Interviewer: We start with a nanobody against a bacterial enzyme, 2-amino-4-hydroxy-6-hydroxymethyldihydropteridine pyrophosphokinase.

The target is: MHTVYLSLGSNIGNRKRAMREAIEKIGKEIGPVIRQSSLLETAPWGFESPNMFLNACVCVETDLPPRRLLDATQRIERDMGRLSKSTDGQYHDRIIDIDILLYDAVKVNEPDLQIPHPLMYERDFVMTPLQEVLVEK

The starting nanobody is: QVKLEESGGGLVQAGRSLRLSCAASEHLDNLLVMGWFRQAPGKERESVAVIVIVVGVTSYADSVKGRFTISRDNAKKTLYLQMNSLKPEDTAVYYCAAWDGRNGGRPSWGQGTQVTVSS

The predicted pose of the binder on its target:
Amino acid sequence: MHTVYLSLGSNIGNRKRAMREAIEKIGKEIGPVIRQSSLLETAPWGFESPNMFLNACVCVETDLPPRRLLDATQRIERDMGRLSKSTDGQYHDRIIDIDILLYDAVKVNEPDLQIPHPLMYERDFVMTPLQEVLVEK
Amino acid sequence: QVKLEESGGGLVQAGRSLRLSCAASEHLDNLLVMGWFRQAPGKERESVAVIVIVVGVTSYADSVKGRFTISRDNAKKTLYLQMNSLKPEDTAVYYCAAWDGRNGGRPSWGQGTQVTVSS
Repeated sequence: MHTVYLSLGSNIGNRKRAMREAIEKIGKEIGPVIRQSSLLETAPWGFESPNMFLNACVCVETDLPPRRLLDATQRIERDMGRLSKSTDGQYHDRIIDIDILLYDAVKVNEPDLQIPHPLMYERDFVMTPLQEVLVEK
Repeated sequence: QVKLEESGGGLVQAGRSLRLSCAASEHLDNLLVMGWFRQAPGKERESVAVIVIVVGVTSYADSVKGRFTISRDNAKKTLYLQMNSLKPEDTAVYYCAAWDGRNGGRPSWGQGTQVTVSS
């Protein structure tokens, strides 16, 4: 059993419903969600869009090793993000984006899997929700 | 479980500076996250500053951004909080916390150090 922290973002459609659905799928496919941040609304980062993001972080317990955890998050994204595929694969607004921030005290540095996640360097939209789930209330 | 000991608190006039220290019982590179939290009387404990150790990323509460700086000295196994331009509303017990990736995602806490800012 491992403690992992996932960042979630949504900026298309009913963003609150996407967040709830993603968290439910995480609970079913990855493991129990033991803490969840509030939702933070932010401007898009890394591309131009009139659509604001909702961002959150969850603390999850899982038996999945890091590579299998990545596969699971990507599967959830694909299952929920079918619309983004139909727009030719360019970087777009997303129904849901799920990133692995931290996995216990483990470091992973592979071309397609980096833990701790590089997005933690970039913007408060990752760190602010993460702070909420680091401490039990 | 890592043991933490805060020091450097005290009484200080508004506008002045104070530096808090948190000595850890093990190398900081063995820890995932460290941070400073504070609790004023009758209020919930709140985050002040957090650092993800392995990547060096920091985050600050809006109320302290630009005034407080979290830093570390690995050789001394010590985390610091530099507090500049102190205000009376910064008065609180300040706690150091560390996450080592064990203990079910729960931090280890220090016992706290009192900071009192007079006008």

How does it sit?

Designer: Every structure and outcome here comes from computer prediction, with nothing measured in a lab. Numbering runs sequentially along each chain, without an antibody scheme.

In CDR1, Leu32 rests against target Leu102 and Asp104. The CDR2 valines cover a largely hydrophobic patch including target Pro116, Met120, Tyr121 and Met127. CDR3's Trp99 and framework Phe37 and Trp109 gather around target Val135, while binder Arg106 forms a salt bridge with target Glu136.

Interviewer: What does V54Q+W99K do?

Designer: It ranks lower than the start, which remains the current lead. Binder Val54 originally touches target Lys107 and Pro116, while binder Trp99 covers target Leu134 and Val135 and hydrogen-bonds to the former's backbone. The variant cannot be placed reliably. Trading a broad ring for a charge beside hydrophobic residues is a plausible cost, but neither mutation is isolated.

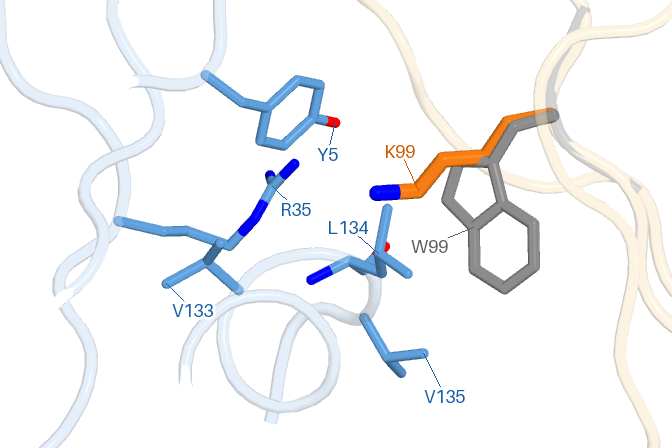
W99K, overlaid on the earlier pose near target Leu134 and Val135, with the old side chain gray, the new one orange and target residues blue. The close-ups each come from a single predicted structure, whose polar contacts are dashed; a bond that most other predictions lack is treated as absent in the text.

Interviewer: And V33L+G101T?

Designer: Predicted binding is reduced, so we keep the start. There, binder Val33 meets target Leu134, and binder Gly101 grazes target Asp104 and Ala105. Threonine may restrict a CDR3 turn, though there is no dependable pose to show it.

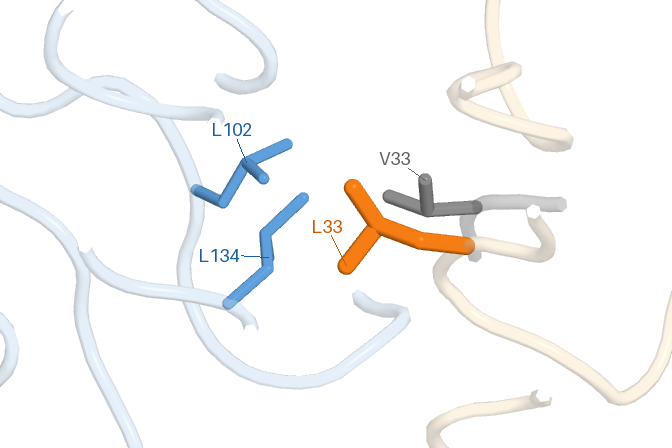
V33L beside target Leu102 and Leu134.

Interviewer: What about L32M in CDR1?

Designer: It ranks far higher and becomes the current lead. Methionine keeps leucine's contacts with target Leu102 and Asp104 and also reaches Tyr5 and Ala105. Its longer, unbranched chain probably threads into space that leucine cannot fill.

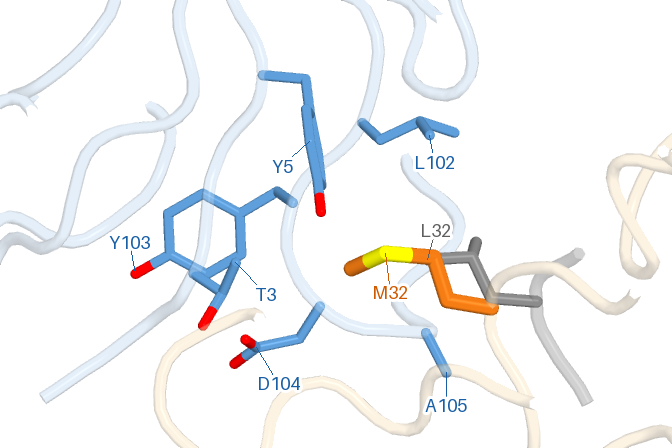
L32M among target Tyr5, Leu102, Asp104 and Ala105.

Interviewer: How does V33L+S59L fare on top of that?

Designer: The pair is expected to enhance affinity, and both are carried forward. Binder position 33 shifts from target Leu134 to Leu102. In CDR2, Leu59 still touches target Met127 and replaces serine's hydrogen bond to target Gln131 with packing. Nearby, binder Ser47 gains contact with that glutamine as binder Val50 loses it. Burying more nonpolar surface may outweigh the lost bond.

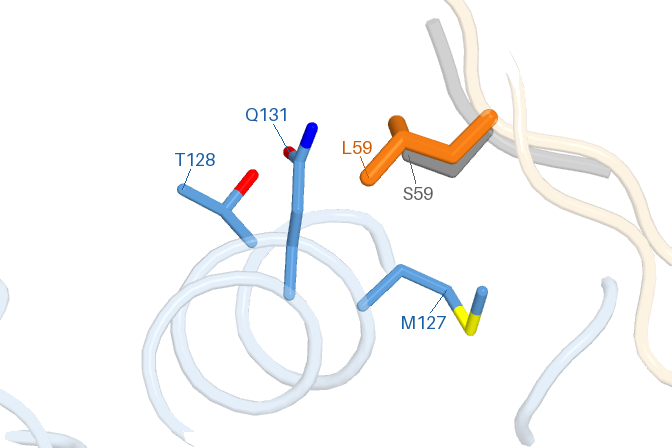
S59L near target Met127, Thr128 and Gln131.

Interviewer: What happens with V54D+V55L in CDR2?

Designer: Predicted binding is improved, making this the current lead. Asp54 keeps valine's contacts with target Lys107 and Pro116 and adds a salt bridge to the lysine. Leu55 retains target Pro116 and Tyr121, reaches Met120 and makes a backbone hydrogen bond to Tyr121. Charge pairing, fuller hydrophobic coverage or both could be responsible.

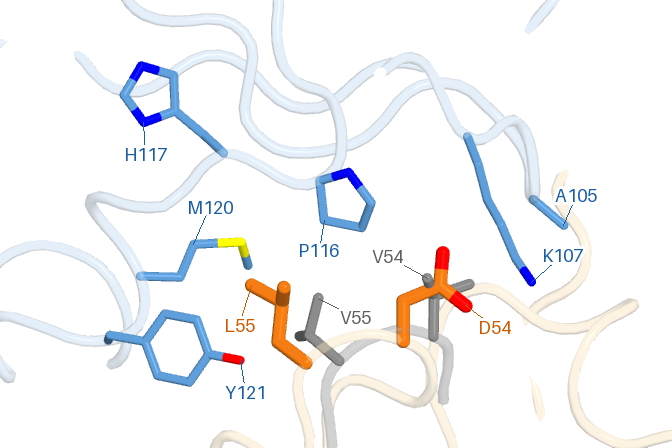
V54D+V55L beside target Lys107, Pro116, Met120 and Tyr121.

Interviewer: And M32F+V57Y?

Designer: It scores far below the current lead and is dropped. Binder Met32 had fitted between target Tyr5 and Leu102, and binder Val57 against target Met120, Tyr121 and Met127. Now no reliable arrangement emerges. Either site might be too tight for a rigid aromatic ring.

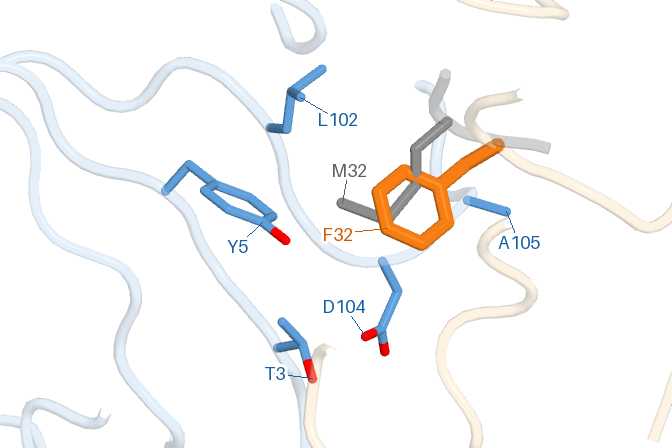
M32F among target Tyr5, Leu102, Asp104 and Ala105.

Interviewer: M32L+D54V restores two starting residues. What follows?

Designer: Predicted binding is greatly reduced, so neither is kept. The pair removes the methionine reaching target Tyr5 and Ala105 and the aspartate paired with target Lys107, and the binder's placement becomes uncertain. Given the earlier effect of L32M alone, losing methionine is the likelier cause.

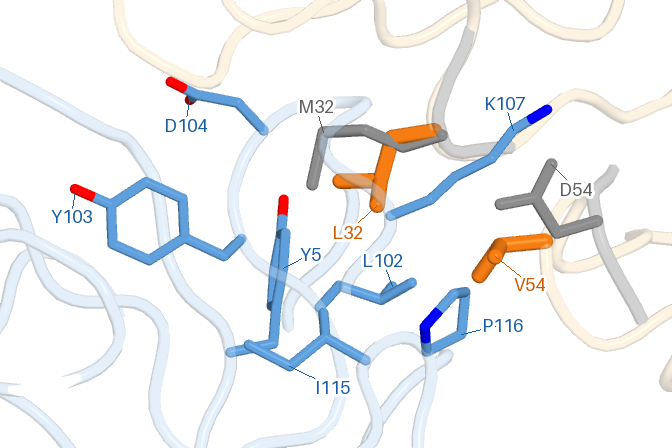
M32L+D54V, overlaid on the earlier pose near target Tyr5, Leu102, Lys107 and Pro116.

Interviewer: What about P107F in CDR3?

Designer: It ranks far lower, and proline stays. Binder Pro107 lies against target Val135, whereas the phenylalanine variant finds no convincing pose. Proline's constrained backbone may shape the loop, or the larger ring may simply not fit.

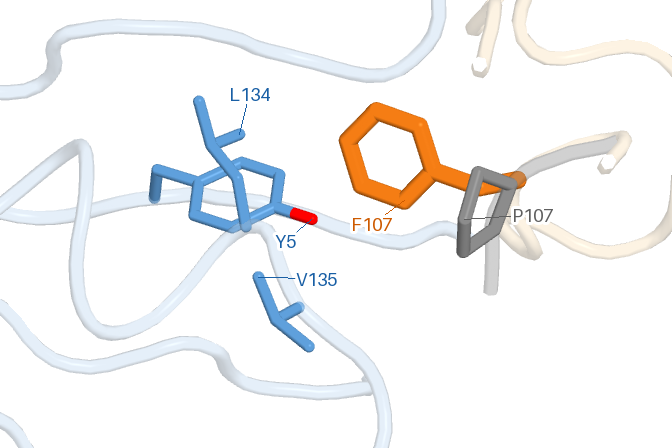
P107F near target Tyr5, Leu134 and Val135.

Interviewer: How does V57R compare?

Designer: It is expected to hurt, so valine stays. Arginine preserves the contacts with target Met120, Tyr121 and Met127, hydrogen-bonds to the backbones of the first two, and forms a salt bridge with target Asp124. Those contacts do not explain the decline. Stripping water from a charge at this greasy patch may cost more than the bonds return.

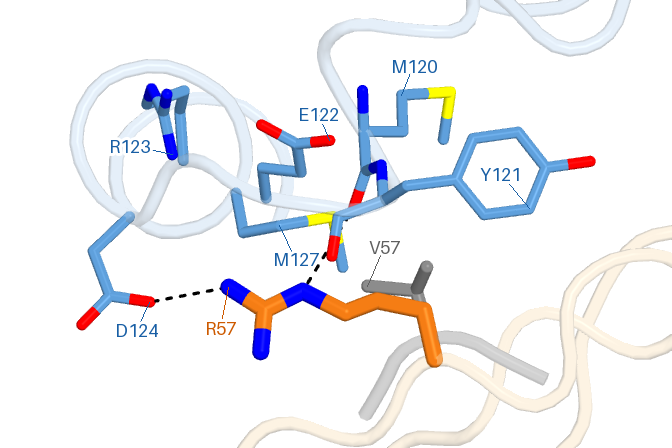
V57R beside target Met120, Tyr121, Asp124 and Met127.

Interviewer: And D54Q?

Designer: Predicted binding is essentially unchanged, and the current lead keeps aspartate. Glutamine still touches target Pro116 but loses target Lys107, salt bridge included. That suggests the bridge is dispensable and points to V55L as the more useful half of that earlier pair.

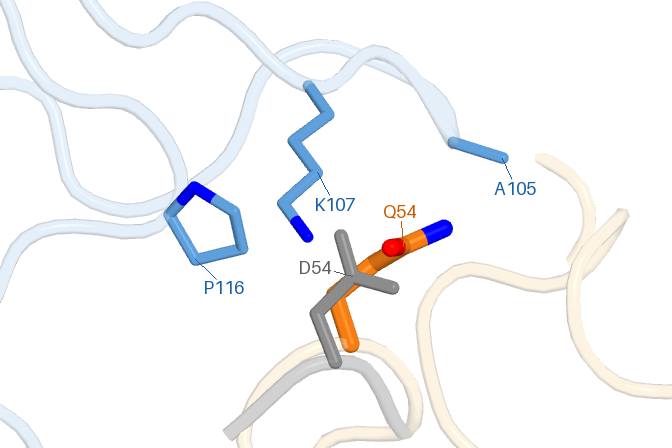
D54Q near target Ala105, Lys107 and Pro116.

Interviewer: What does the reversal L33V do?

Designer: It ranks about level, so leucine remains. The side chain trades target Leu102 for Leu134, and either hydrophobic contact seems adequate. By inference, S59L supplied the gain in the round where positions 33 and 59 changed together.

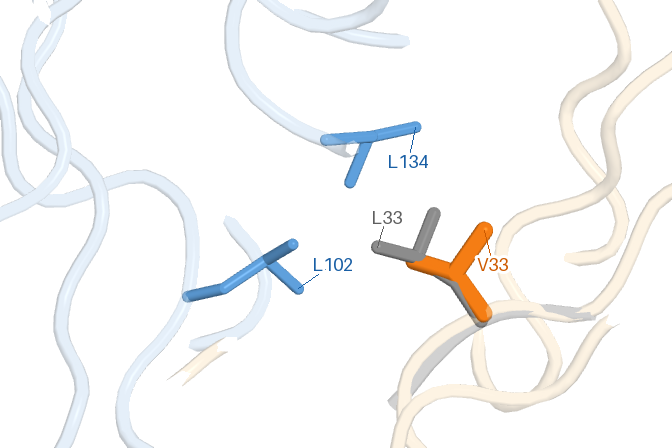
L33V beside target Leu102 and Leu134.

Interviewer: What about G104L in CDR3?

Designer: It scores above the current lead and replaces it. Glycine only skims target Thr3, Ile34, Arg35 and Glu61. Leucine settles against Glu61 and makes a backbone hydrogen bond to Arg35, while binder Leu33 gains target Leu134. The added side chain may help seat the loop on these strands, since even glutamate offers a nonpolar stem to lean on.

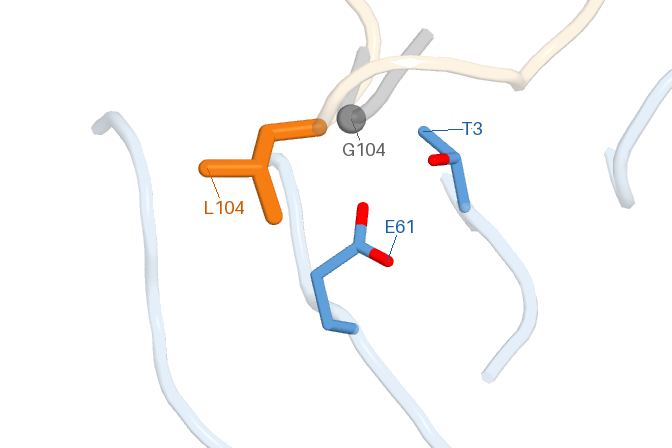
G104L near target Thr3 and Glu61.

Interviewer: And N30D+L55M?

Designer: The pair is expected to reduce affinity and is not kept. Binder position 30, in CDR1, hardly reaches target Ala105 either way. Binder Met55 keeps target Pro116, Met120 and Tyr121 and adds Pro118. The contacts leave the drop unexplained, and either mutation could be behind it.

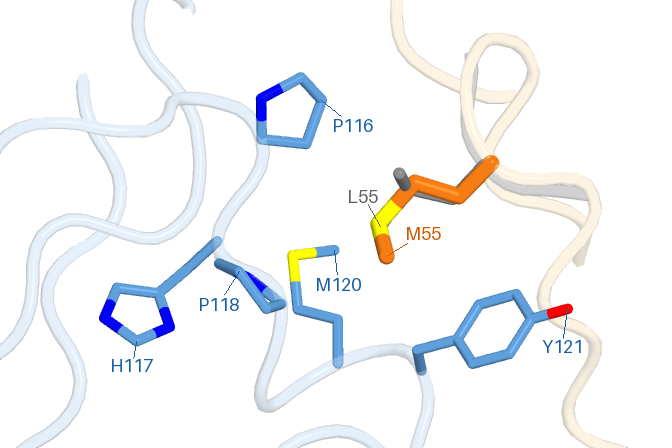
L55M among target Pro116, Pro118, Met120 and Tyr121.

Interviewer: How does G105N fare?

Designer: It ranks far lower, so glycine stays. Binder Gly105 hydrogen-bonds through its backbone to target Thr3 and Arg35. Asparagine adds a bond to Arg35 but merely touches Thr3. Although other CDR3 contacts form, binder Met32 loses target Tyr5 and Leu102, and binder Asp54 loses target Pro116. Making room for a side chain here seems to disturb the other loops.

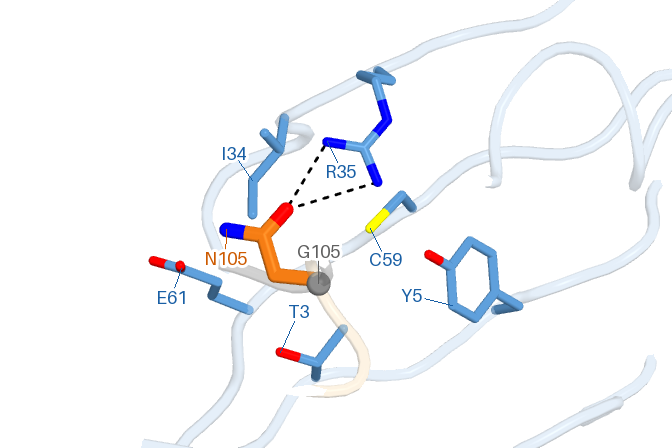
G105N near target Thr3, Tyr5, Arg35 and Glu61.

Interviewer: What happens with M32S+V52I?

Designer: Predicted binding falls sharply, and both are discarded. Serine gives up methionine's contacts, only brushing target Ala105. In CDR2, Ile52 scarcely meets target Met120 and Met127, where valine sat closely. The binder shifts, gaining some CDR3 contacts while its Leu33, Asp54 and Leu55 lose others. A short polar residue at 32 probably leaves a gap, though isoleucine may contribute.

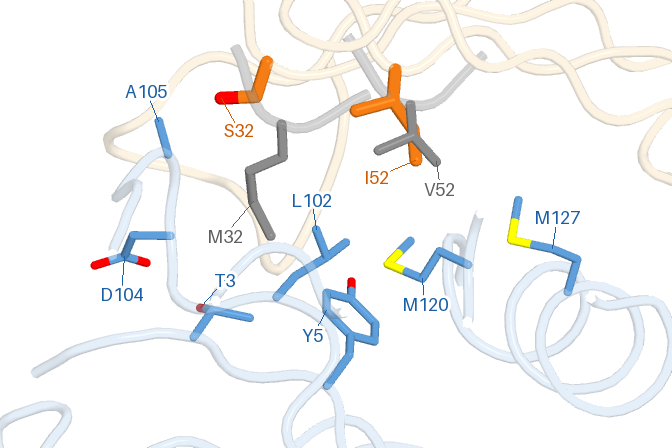
M32S+V52I with target Tyr5, Leu102, Ala105, Met120 and Met127.

Interviewer: And L59Y?

Designer: It scores about the same, and leucine is retained. Tyrosine keeps target Met127 and Gln131 and adds Thr128, while binder Ser47 stops resting against the glutamine. This site apparently has room for a ring without rewarding it.

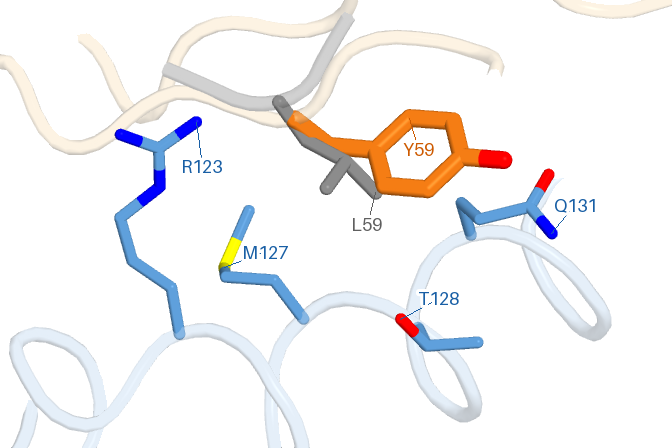
L59Y beside target Met127, Thr128 and Gln131.

Interviewer: What about I53R+L59S?

Designer: That ranks lower, leaving the current lead in place. Binder Ile53 has no stable partner, whereas arginine bonds to the backbone of target Ala105. Binder Ser59 returns to hydrogen bonding with target Gln131, and contacts elsewhere with target Leu102, Met127 and Gln131 thin out. This fits a preference for bulk at 59, although arginine's share is unknown.

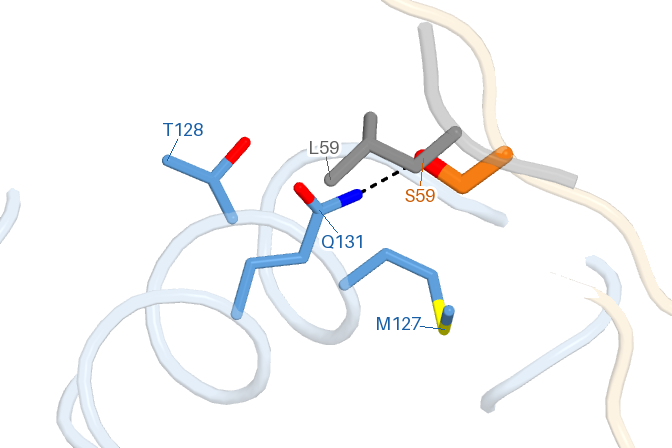
L59S near target Met127, Thr128 and Gln131.

Interviewer: How does D100Y+G105D in CDR3 compare?

Designer: It is expected to hurt greatly, and neither is kept. Binder position 100 stays marginal, near target Ala105. Binder Asp105 loses glycine's backbone bond to target Thr3 and brings a negative charge close to target Glu61. Binder Met32 also loses target Tyr5 and Asp104 while gaining Pro116. Repulsion may contribute, but neutral asparagine also fares poorly at 105, suggesting that losing glycine is the shared problem.

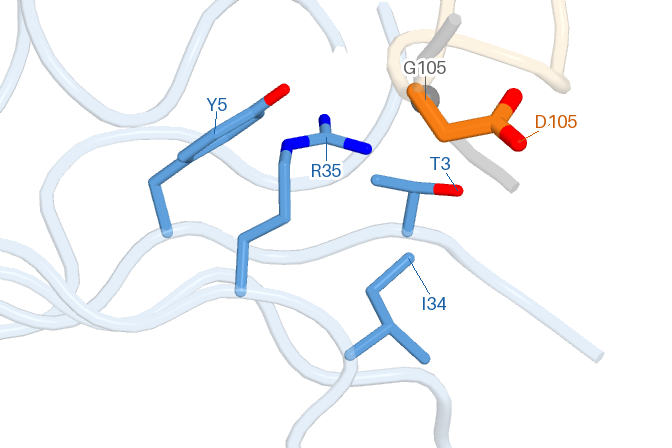
G105D near target Thr3, Tyr5, Ile34 and Arg35.

Interviewer: Which design comes out best overall?

Designer: The one carrying L32M+V33L+V54D+V55L+S59L+G104L, which ranks far above the start and has a confidently predicted interface.

Its sequence is: QVKLEESGGGLVQAGRSLRLSCAASEHLDNLMLMGWFRQAPGKERESVAVIVIDLGVTLYADSVKGRFTISRDNAKKTLYLQMNSLKPEDTAVYYCAAWDGRNLGRPSWGQGTQVTVSS

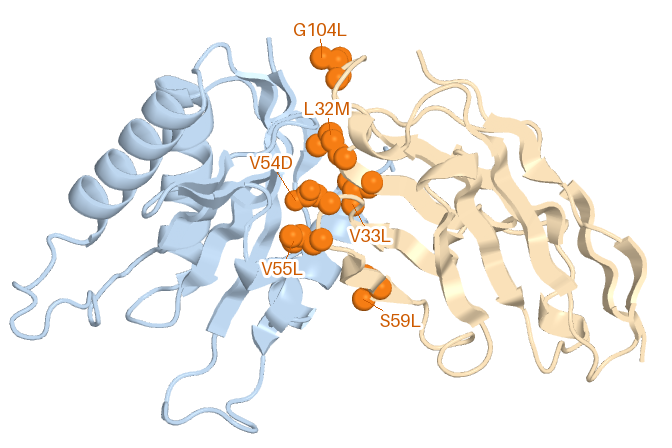
The final complex, with the target pale blue, the binder pale orange and side chains that differ from the start as orange spheres.

Interviewer: So what does this target want from a binder?

Designer: The predictions favor nonpolar side chains sized to each site. The clearest case is flexible Met32, reaching target Tyr5, Leu102, Asp104 and Ala105. In CDR2, they favor Val52, Leu55 and Val57 over the patch around target Met120, with leucine or tyrosine at 59 against target Met127 and Gln131. Binder position 33 accepts valine or leucine, and 54 accepts aspartate or glutamine.

In CDR3, they favor Leu104 against target Glu61 and Gly105 bonding through its backbone to target Thr3 and Arg35. Binder Trp99, Pro107, Phe37 and Trp109 cover target Leu134 and Val135, and binder Arg106 pairs with target Glu136, though of these only the proline is varied alone.

They argue against asparagine at binder position 105, phenylalanine at 107 and arginine at 57. Paired mutations also cast doubt on serine or phenylalanine at 32, tyrosine at 57, lysine at 99 and aspartate at 105. Extra hydrogen bonds and salt bridges do not reliably improve predicted binding here, and keeping all three loops seated together appears to matter more.